Our target is a polymerase beta nucleotidyltransferase domain-containing protein from Akkermansia. The site on it spans helices, strands and loops, and mixes acidic side chains with hydrophobic patches.

Here is the target's sequence: MCGKSEHDGGERGLNDGLTAKVRSGIREILSQTPQIRKAVLFGSRALGTWKPASDIDLALEGEELDLSVLLTLQAHLTELNLPVEVDLIIRNRITNPDLEHHIHAYGKEWFSRSME

The binder is a nanobody, and it starts from this sequence: EVQLVESGGGVVQPGGSLRLSCAASGFPIRRVVMYWYRQAAGIERELIASIFSSSFIKYVDSVKGRFTISRDNSENTMYLQMNSLRAEDTGLYYCAADLGVLFPDLTEPLYWGQGTLVTVSS

Co-folded model of the target and the binder:
Amino acid sequence: MCGKSEHDGGERGLNDGLTAKVRSGIREILSQTPQIRKAVLFGSRALGTWKPASDIDLALEGEELDLSVLLTLQAHLTELNLPVEVDLIIRNRITNPDLEHHIHAYGKEWFSRSME
Amino acid sequence: EVQLVESGGGVVQPGGSLRLSCAASGFPIRRVVMYWYRQAAGIERELIASIFSSSFIKYVDSVKGRFTISRDNSENTMYLQMNSLRAEDTGLYYCAADLGVLFPDLTEPLYWGQGTLVTVSS
């Protein structure tokens, strides 16, 4: 019995309403930003309750995520010309316990840097 | 400069309706958790509703089914539609924003408006 599906790439295994091309484009921008250790999809697209116009919500983890890094990231994401907004927040700054619980329970890791 | 300005408070009879607005400047409201709190005379501020995105809206039990939080990102304004008002809804209504997720250097994560007064009386 051969066969093993080692990874479900960007186009399946997720009920986020996004194409593999969209995910890949965003991941590439994230990978080019060394301050990002991890990025977690949350919100309606992580829950599977999305609508076509739903935003793409990403919670970022990293030690040196300052305002300058966030602005540069947002500019690169805007260059993708997506029909929806990509919203970035800094995860360890979240004070709302329901949002933190949601990310912990249902968040989908989109990007992780192996080690520093 | 960051500002939150509430408006729409007033005097209304029981069973009536009011719509509160919270106009924000200095940051985009779509990127933070926004809150409505209320404070009756002599008691602590009470969280009544929160919104982050269209999929993250929460209410305390005492207002569920009567109040509706919403936002208009193009106007950078949050709203609270209050229906079926009761005397116990009387109080000063504040909006608040969790700015800490946008501004990593802030030590106080919540930024508060000045409040708008709602009085429910016959």
């Amino acid at each position: 019995m051969c066969g093993k599906s080692e990874h479900d790439g960007g186009e399946r295994g997720l009920n986020d309403g996004l194409t593999a091309k969209v995910r890949s484009g965003i991941r590439e921008i994230l990978s080019q930003t060394p301050q990002i250790r991890k990025a977690v999809l949350f919100g309606s697209r992580a829950l599977g309750t999305w609508k076509p116009a739903s935003d793409i919500d990403l919670a970022l983890e990293g030690e040196e995520l300052d305002l300058s890094v966030l602005l540069t990231l947002q500019a690169h994401l805007t260059e993708l010309n997506l029909p929806v907004e990509v919203d970035l927040i800094i995860r360890n700054r979240i004070t709302n316990p329901d949002l933190e619980h949601h990310i912990h329970a249902y968040g989908k890791e989109w990007f992780s840097r192996s080690m520093e | 400069e960051v500002q939150l300005v509430e408006s729409g408070g007033g005097v209304v009879q029981p069973g009536g309706s009011l719509r509160l607005s919270c106009a924000a400047s200095g940051f985009p409201i779509r990127r933070v958790v926004m809150y409505w709190y209320r404070q009756a005379a002599g008691i602590e501020r009470e969280l009544i509703a929160s919104i982050f995105s269209s999929s993250f809206i929460k209410y305390v039990d005492s207002v569920k089914g009567r109040f509706t939080i919403s936002r208009d990102n193009s106007e950078n304004t949050m709203y609270l539609q209050m229906n079926s008002l009761r005397a116990e809804d009387t109080g000063l209504y504040y909006c608040a924003a969790d700015l800490g997720v946008l501004f990593p250097d802030l030590t106080e994560p919540l930024y508060w408006g000045q409040g708008t007064l709602v009085t429910v009386s016959s």

Every structure and outcome we discuss is computed, so statements about binding describe the quality of a predicted interface and rest on no experiment.

In the starting model, the nanobody's CDR1 places Arg30 against the target's Glu85 and Asp87. From CDR2, Phe52 rests on the target's Phe42 and Ile89, while CDR3 runs along the target from Ile89 to Thr95. We compare each variant with the best design so far, which we call the current lead.

We begin with V33H and S50L together. Binder Val33, in CDR1, lies against the target's Asn96, and Ser50, in CDR2, only grazes that residue. This variant is expected to be a far weaker binder, so the starting design remains the current lead. No reliable pose emerges, which leaves no new contacts to interpret. Larger side chains may crowd this spot, but we cannot blame either substitution alone.

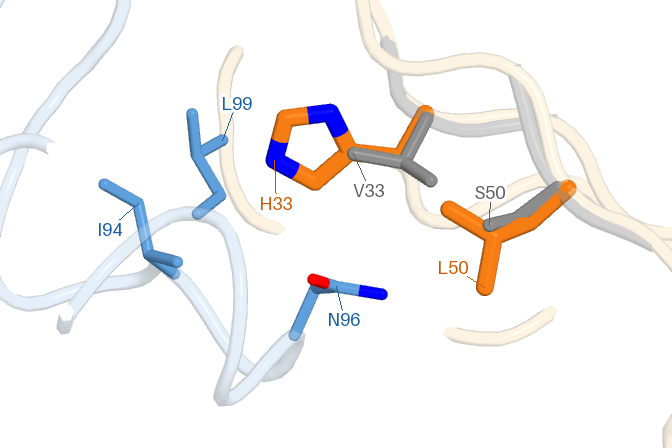
V33H and S50L are laid onto the earlier design's pose near target Ile94, Asn96 and Leu99, with old side chains gray, new ones orange and target residues blue. Here and below, any dashes link polar atoms that lie close in one sampled model; the text counts only contacts that most of the models share.

Now take V101M, in CDR3. The valine sits against the target's Ile89, Arg93 and Ile94, and its backbone hydrogen bonds to that of Ile90. The substitution is predicted to be neutral, and we keep valine. Methionine retains only the Ile89 contact, and binder Pro109 leaves target Thr95. The contacts do not explain why these losses cost so little.

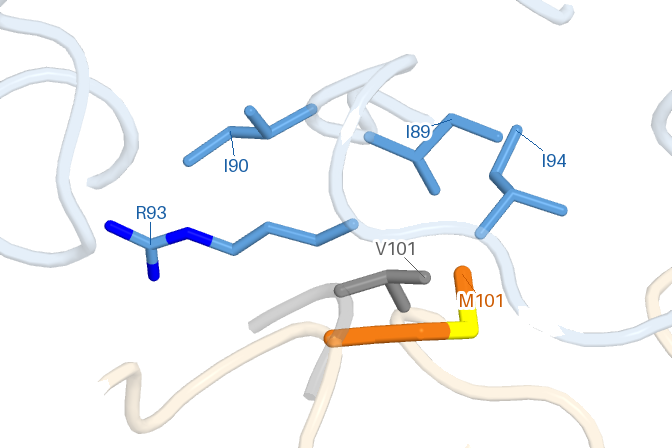
V101M is shown with target Ile89, Ile90, Arg93 and Ile94.

Back in CDR1, V33L replaces the valine that touches target Asn96. The modelled interface improves, and this variant becomes the current lead. Leucine still meets Asn96 and also reaches target Leu99, although binder Pro109 loses its contact with Thr95. The extra carbon probably lets a hydrophobic side chain close a small gap to a hydrophobic partner.

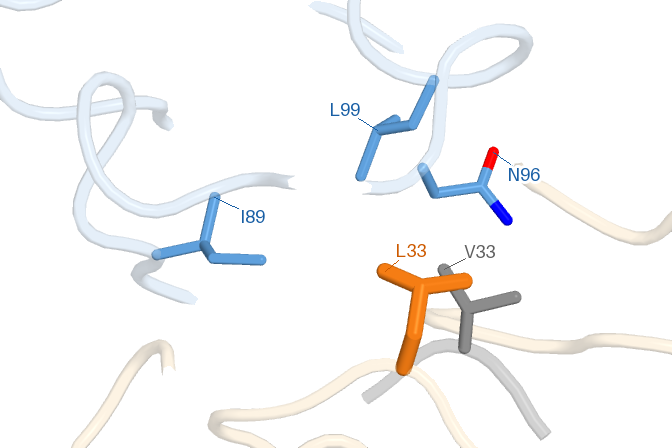
V33L appears beside target Ile89, Asn96 and Leu99.

The next variant combines F56Y in CDR2 with G100Y in CDR3. Phe56 rests on the target's Asp98, Leu99 and His102, while Gly100 just brushes target Arg93. The result is a predicted gain, and both substitutions are carried forward. Tyr56 stays against Leu99 and His102 and adds a hydrogen bond to the Leu99 backbone, while Tyr100 lies on target Arg93 and Thr95. Elsewhere, binder Phe52 and Ser53 pick up contacts with target Asp57 and Asp55, respectively. The new hydroxyl, the new ring or both could be responsible.

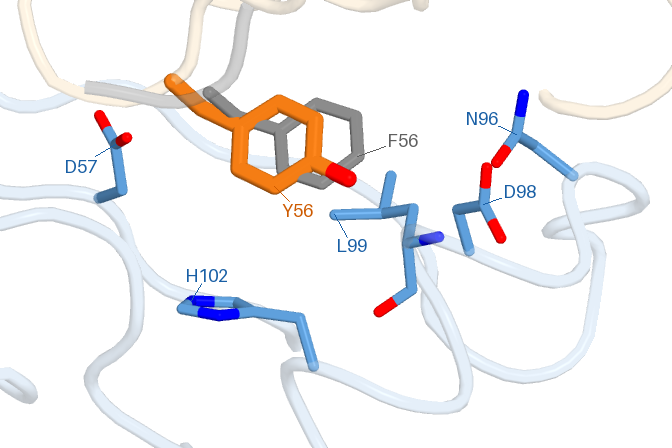
F56Y is shown among target Asp57, Asn96, Asp98, Leu99 and His102.

Further along CDR3, P104Q replaces a proline that leans on target Arg93. Here the modelled interaction gets weaker, so proline stays. Glutamine also contacts Arg93, but binder Tyr100 loses that residue, and binder Arg31 loses target Leu88. Proline restricts the backbone, so it may be holding the loop in a shape that positions its neighbours.

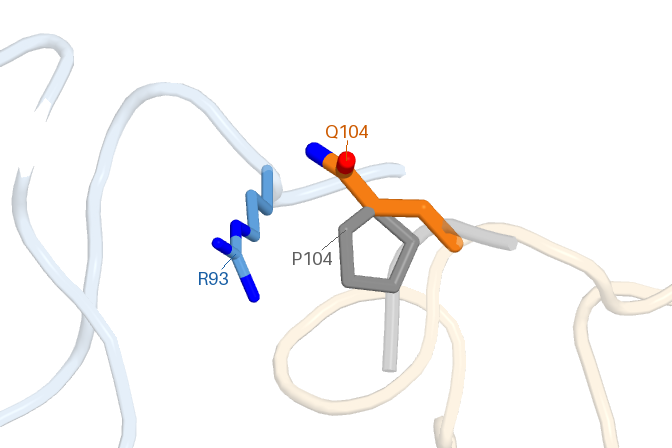
P104Q is drawn next to target Arg93.

In CDR2, consider S53M. The binder's serine sits against target Asp55 and Asp87 and hydrogen bonds to Asp57. We get a large predicted loss, and the current lead stands. Methionine touches the target's Phe42, Asp57, Asp87, Leu88 and Ile89, but the hydrogen bond is gone, and CDR1 gives up contacts with target Leu67, Leu70 and Val86. A long nonpolar side chain among these carboxylates probably disturbs the fit well beyond its own position.

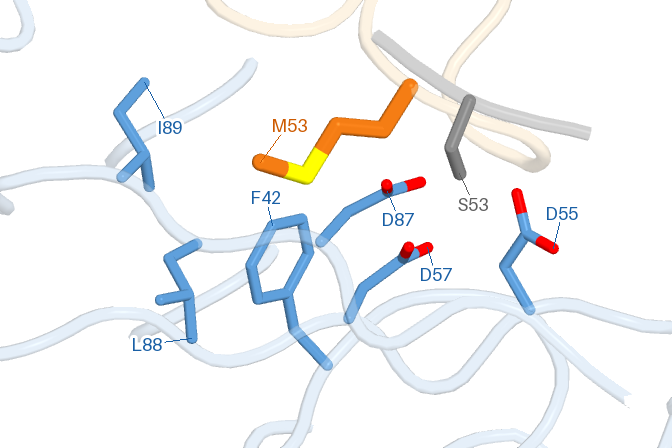
S53M is surrounded by target Phe42, Asp55, Asp57, Asp87, Leu88 and Ile89.

With P104G we return to the CDR3 proline resting on target Arg93. This substitution is predicted to be deleterious and is set aside. Glycine hardly reaches Arg93, and binder Arg31 again loses target Leu88. Since glutamine keeps the Arg93 contact and also fares worse, proline's rigidity is the likelier common explanation.

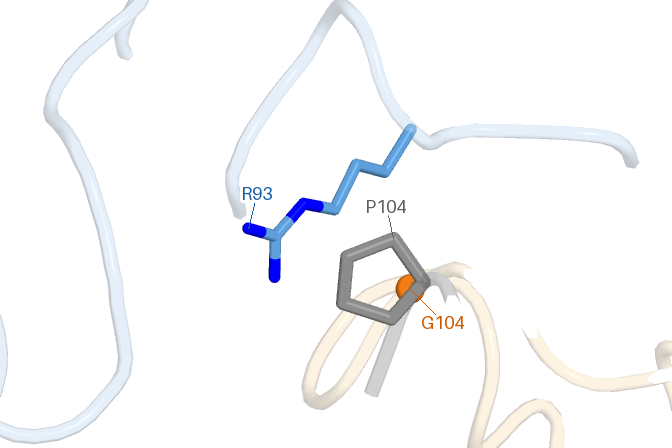
P104G is shown with target Arg93.

Next, S53F and S55R change CDR2 together. Binder Ser53 contacts target Asp55, Asp57 and Asp87. Binder Ser55 nestles against target Gly43 and Asp55, hydrogen bonding to Ser44 and to the Asp55 backbone. The modelled interface deteriorates sharply, and neither substitution is kept. The pose shifts, leaving Phe53 on target Gly43 and Asp57, and Arg55 on target Leu47. CDR1 forms new salt bridges but loses contacts with target Leu67 and Leu70. The larger residues seem unable to reproduce the serines' close polar fit, though this variant cannot separate their effects.

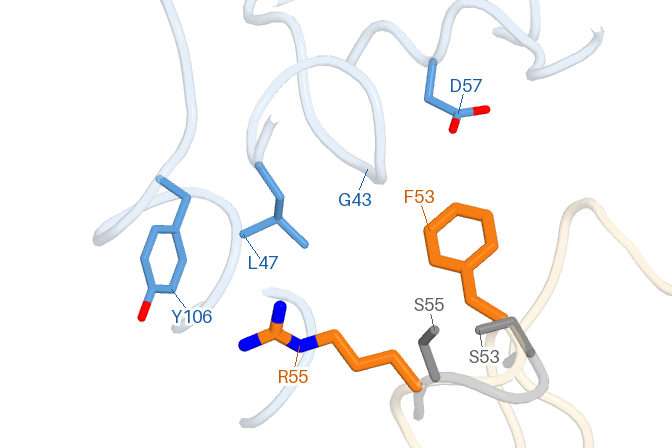
S53F and S55R are shown near target Gly43, Leu47, Asp57 and Tyr106, with the old binder laid onto the new pose.

What about Y100K, which replaces the CDR3 tyrosine lying on target Arg93 and Thr95? The modelled interaction is essentially unchanged, and tyrosine stays. Lysine makes only glancing contact with Arg93, and binder Arg31 loses target Leu88. This suggests that an aromatic ring at position 100 is not essential.

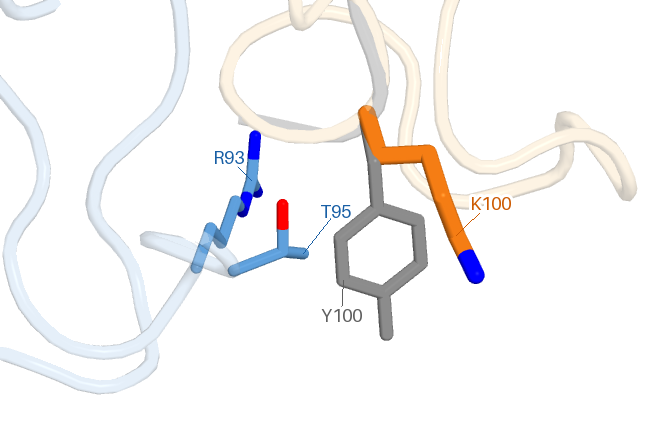
Y100K appears with target Arg93 and Thr95.

Over in CDR1, R31M replaces an arginine that lies along target Leu70, Gln74 and Leu88 and hydrogen bonds to Gln74. This variant is expected to be a much stronger binder, and it becomes the current lead. Methionine settles on the target's helical residues Leu70, Leu71 and Gln74, while binder Phe103 gains a contact with target Leu67. That leucine-rich surface probably suits a flexible, uncharged side chain well enough to outweigh the lost hydrogen bond.

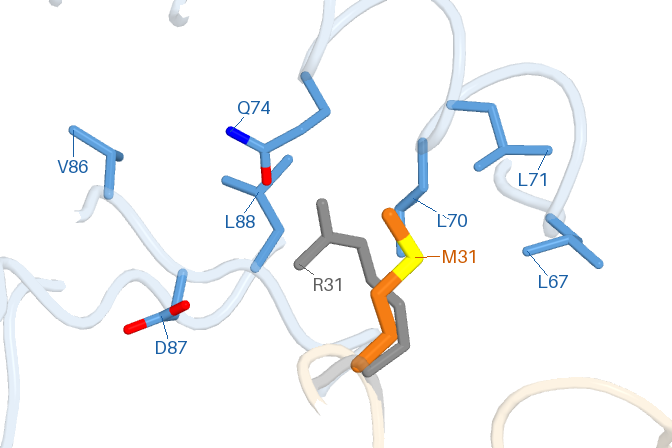
R31M is shown with target Leu67, Leu70, Leu71, Gln74 and Val86 through Leu88.

From this lead we try S53Y, at the CDR2 serine that now touches target Asp55 and hydrogen bonds to Asp57. The modelled interaction gets much weaker, so serine remains. Tyrosine contacts target Asp87 instead, and neighbouring binder Phe52 loses target Asp57 and Leu88. Tyrosine has a hydroxyl too, but its ring presumably carries that group too far out to stand in for serine's.

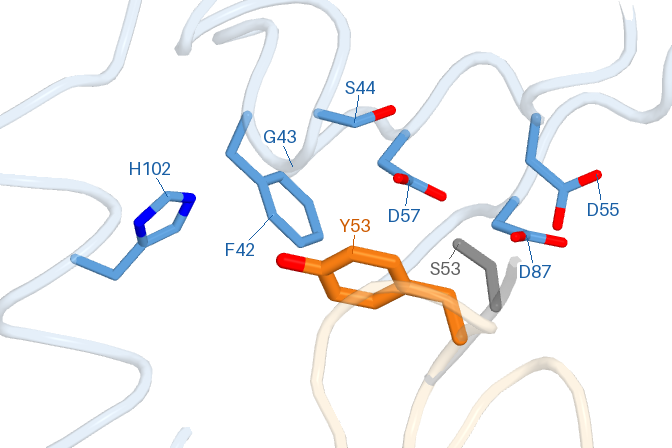
S53Y sits among target Phe42, Gly43, Ser44, Asp55, Asp57, Asp87 and His102.

One position along, S54R replaces a binder serine that hydrogen bonds to both the side chain and the backbone of target Asp55. There is no clear predicted gain or loss, and the current lead is unchanged. Arginine forms a salt bridge with Asp55 and a hydrogen bond to the backbone of target Ala53, while binder Ser55 loses target Gly43. This position apparently has room to trade one set of polar contacts for another.

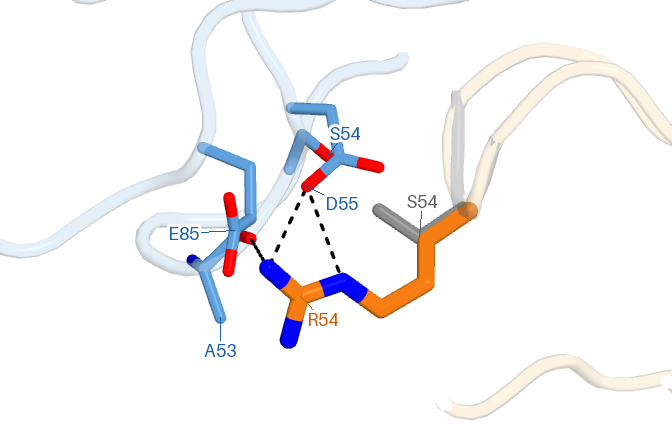
The binder's S54R is drawn beside the target's Ala53, Ser54, Asp55 and Glu85.

Now consider R30K in CDR1. The arginine forms salt bridges with target Glu85 and Asp87, hydrogen bonds to the Val86 backbone and touches Gln74. The exchange is predicted to be neutral, and we retain arginine. Lysine preserves the salt bridges and the bond to Val86, and it hydrogen bonds to Gln74. A positive charge on a long side chain seems to serve in either form.

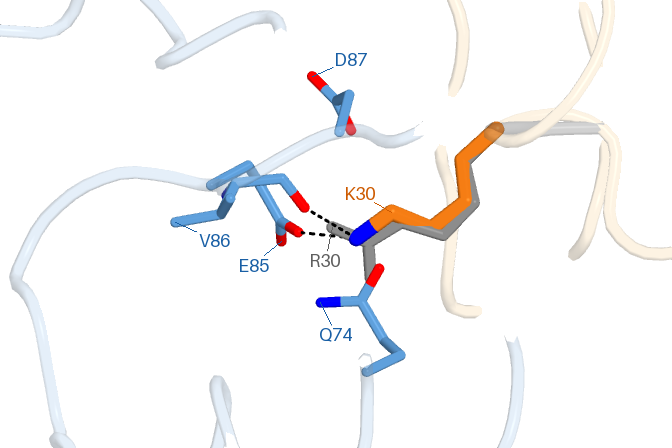
R30K is shown with target Gln74, Glu85, Val86 and Asp87.

Then comes S53F by itself, replacing the binder serine that meets target Asp55 and Asp57. It is predicted to be strongly deleterious and is not kept. Like tyrosine, phenylalanine contacts target Asp87 and makes no hydrogen bond to Asp57, and binder Phe52 again loses target Asp57 and Leu88. So S53F can produce a large predicted loss without S55R, probably because the ring is too bulky for this polar spot.

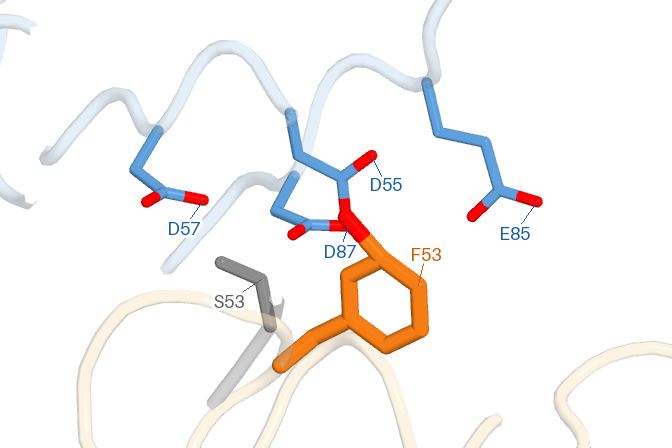
S53F appears among target Asp55, Asp57, Glu85 and Asp87.

L33V and S53G make side chains smaller in CDR1 and CDR2. Leu33 rests on target Asn96 and Leu99, and Ser53 touches target Asp55 and bonds to Asp57. The modelled interface deteriorates, and the current lead holds. Valine only skims target Ile89, Asn96 and Leu99, and glycine scarcely reaches the aspartates. Binder Ser55 rearranges its hydrogen bonds with target Ser44 and gains one to Asp57. Lost packing would fit the earlier preference for leucine over valine, so we cannot tell what glycine itself costs.

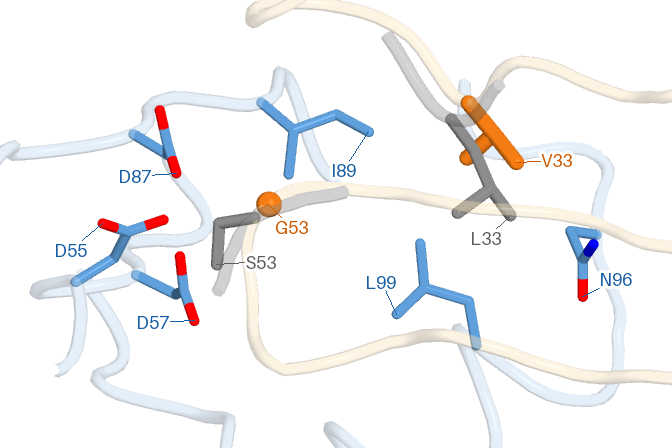
L33V and S53G are shown with target Asp55, Asp57, Asp87, Ile89, Asn96 and Leu99.

F52I and S53R alter adjacent residues of CDR2. Phe52 spreads across target Phe42, Asp57, Asp87, Leu88 and Ile89, while Ser53 meets target Asp55 and Asp57. The predicted loss is large, and both substitutions are dropped. Isoleucine touches only target Leu99. Arginine lies against target Phe42, Asp57 and Asp87 and bonds to the Leu88 backbone, yet forms no salt bridge. Binder Met31 also loses target Leu71. Missing aromatic packing and crowding at position 53 could each contribute.

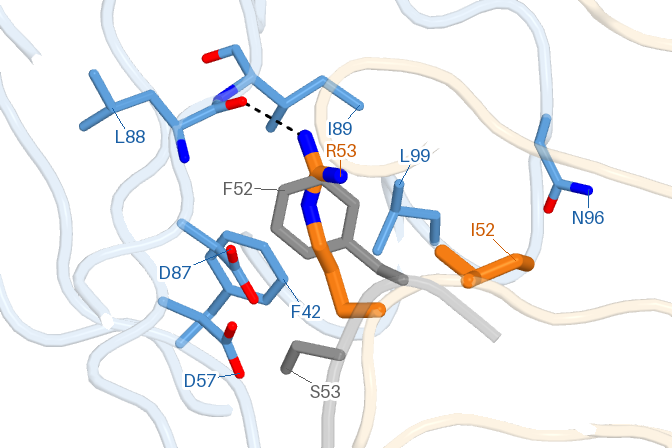
F52I and S53R are drawn with target Phe42, Asp57, Asp87, Leu88, Ile89, Asn96 and Leu99.

The best design of the series therefore carries R31M, V33L, F56Y and G100Y. Its interface is modelled with confidence, and it is expected to be a far stronger binder than the starting design.

Its sequence is: EVQLVESGGGVVQPGGSLRLSCAASGFPIRMVLMYWYRQAAGIERELIASIFSSSYIKYVDSVKGRFTISRDNSENTMYLQMNSLRAEDTGLYYCAADLYVLFPDLTEPLYWGQGTLVTVSS

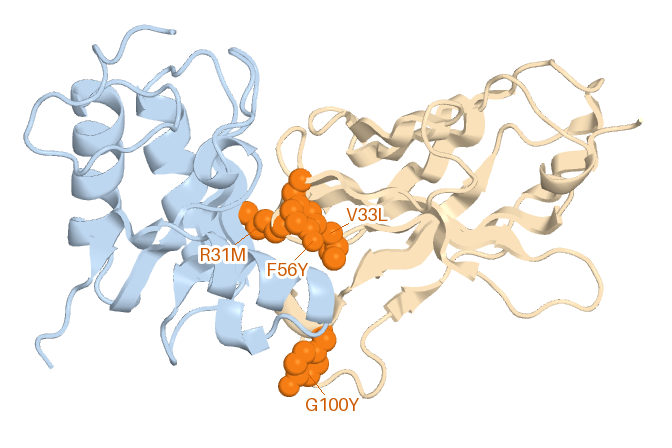
The whole final complex shows the target in pale blue and the binder in pale orange, with side chains that differ from the start as orange spheres.

So what does this target want from a binder? In CDR1, the predictions favor hydrophobic side chains that reach the target's leucines: methionine at position 31 for Leu70 and Leu71, and leucine at 33 for Leu99. At position 30, either arginine or lysine can pair with target Glu85 and Asp87.

In CDR2, the favored design has broad aromatic packing from Phe52 and a small hydrogen-bonding serine at 53, facing target Asp57. Ser55 fits against target Ser44, and Tyr56 against target Leu99 and His102, although positions 52, 55 and 56 are only ever changed alongside others. In CDR3, the predictions prefer proline at 104, beside target Arg93, while positions 54, 100 and 101 of the binder tolerate the alternatives tried.

Above all, the predictions argue against bulk at binder position 53. Every variant with a large residue there, whether aliphatic, aromatic or positively charged, shows a large predicted loss. They favor keeping that position small and polar among the target's aspartates, and placing added hydrophobic surface against its leucines.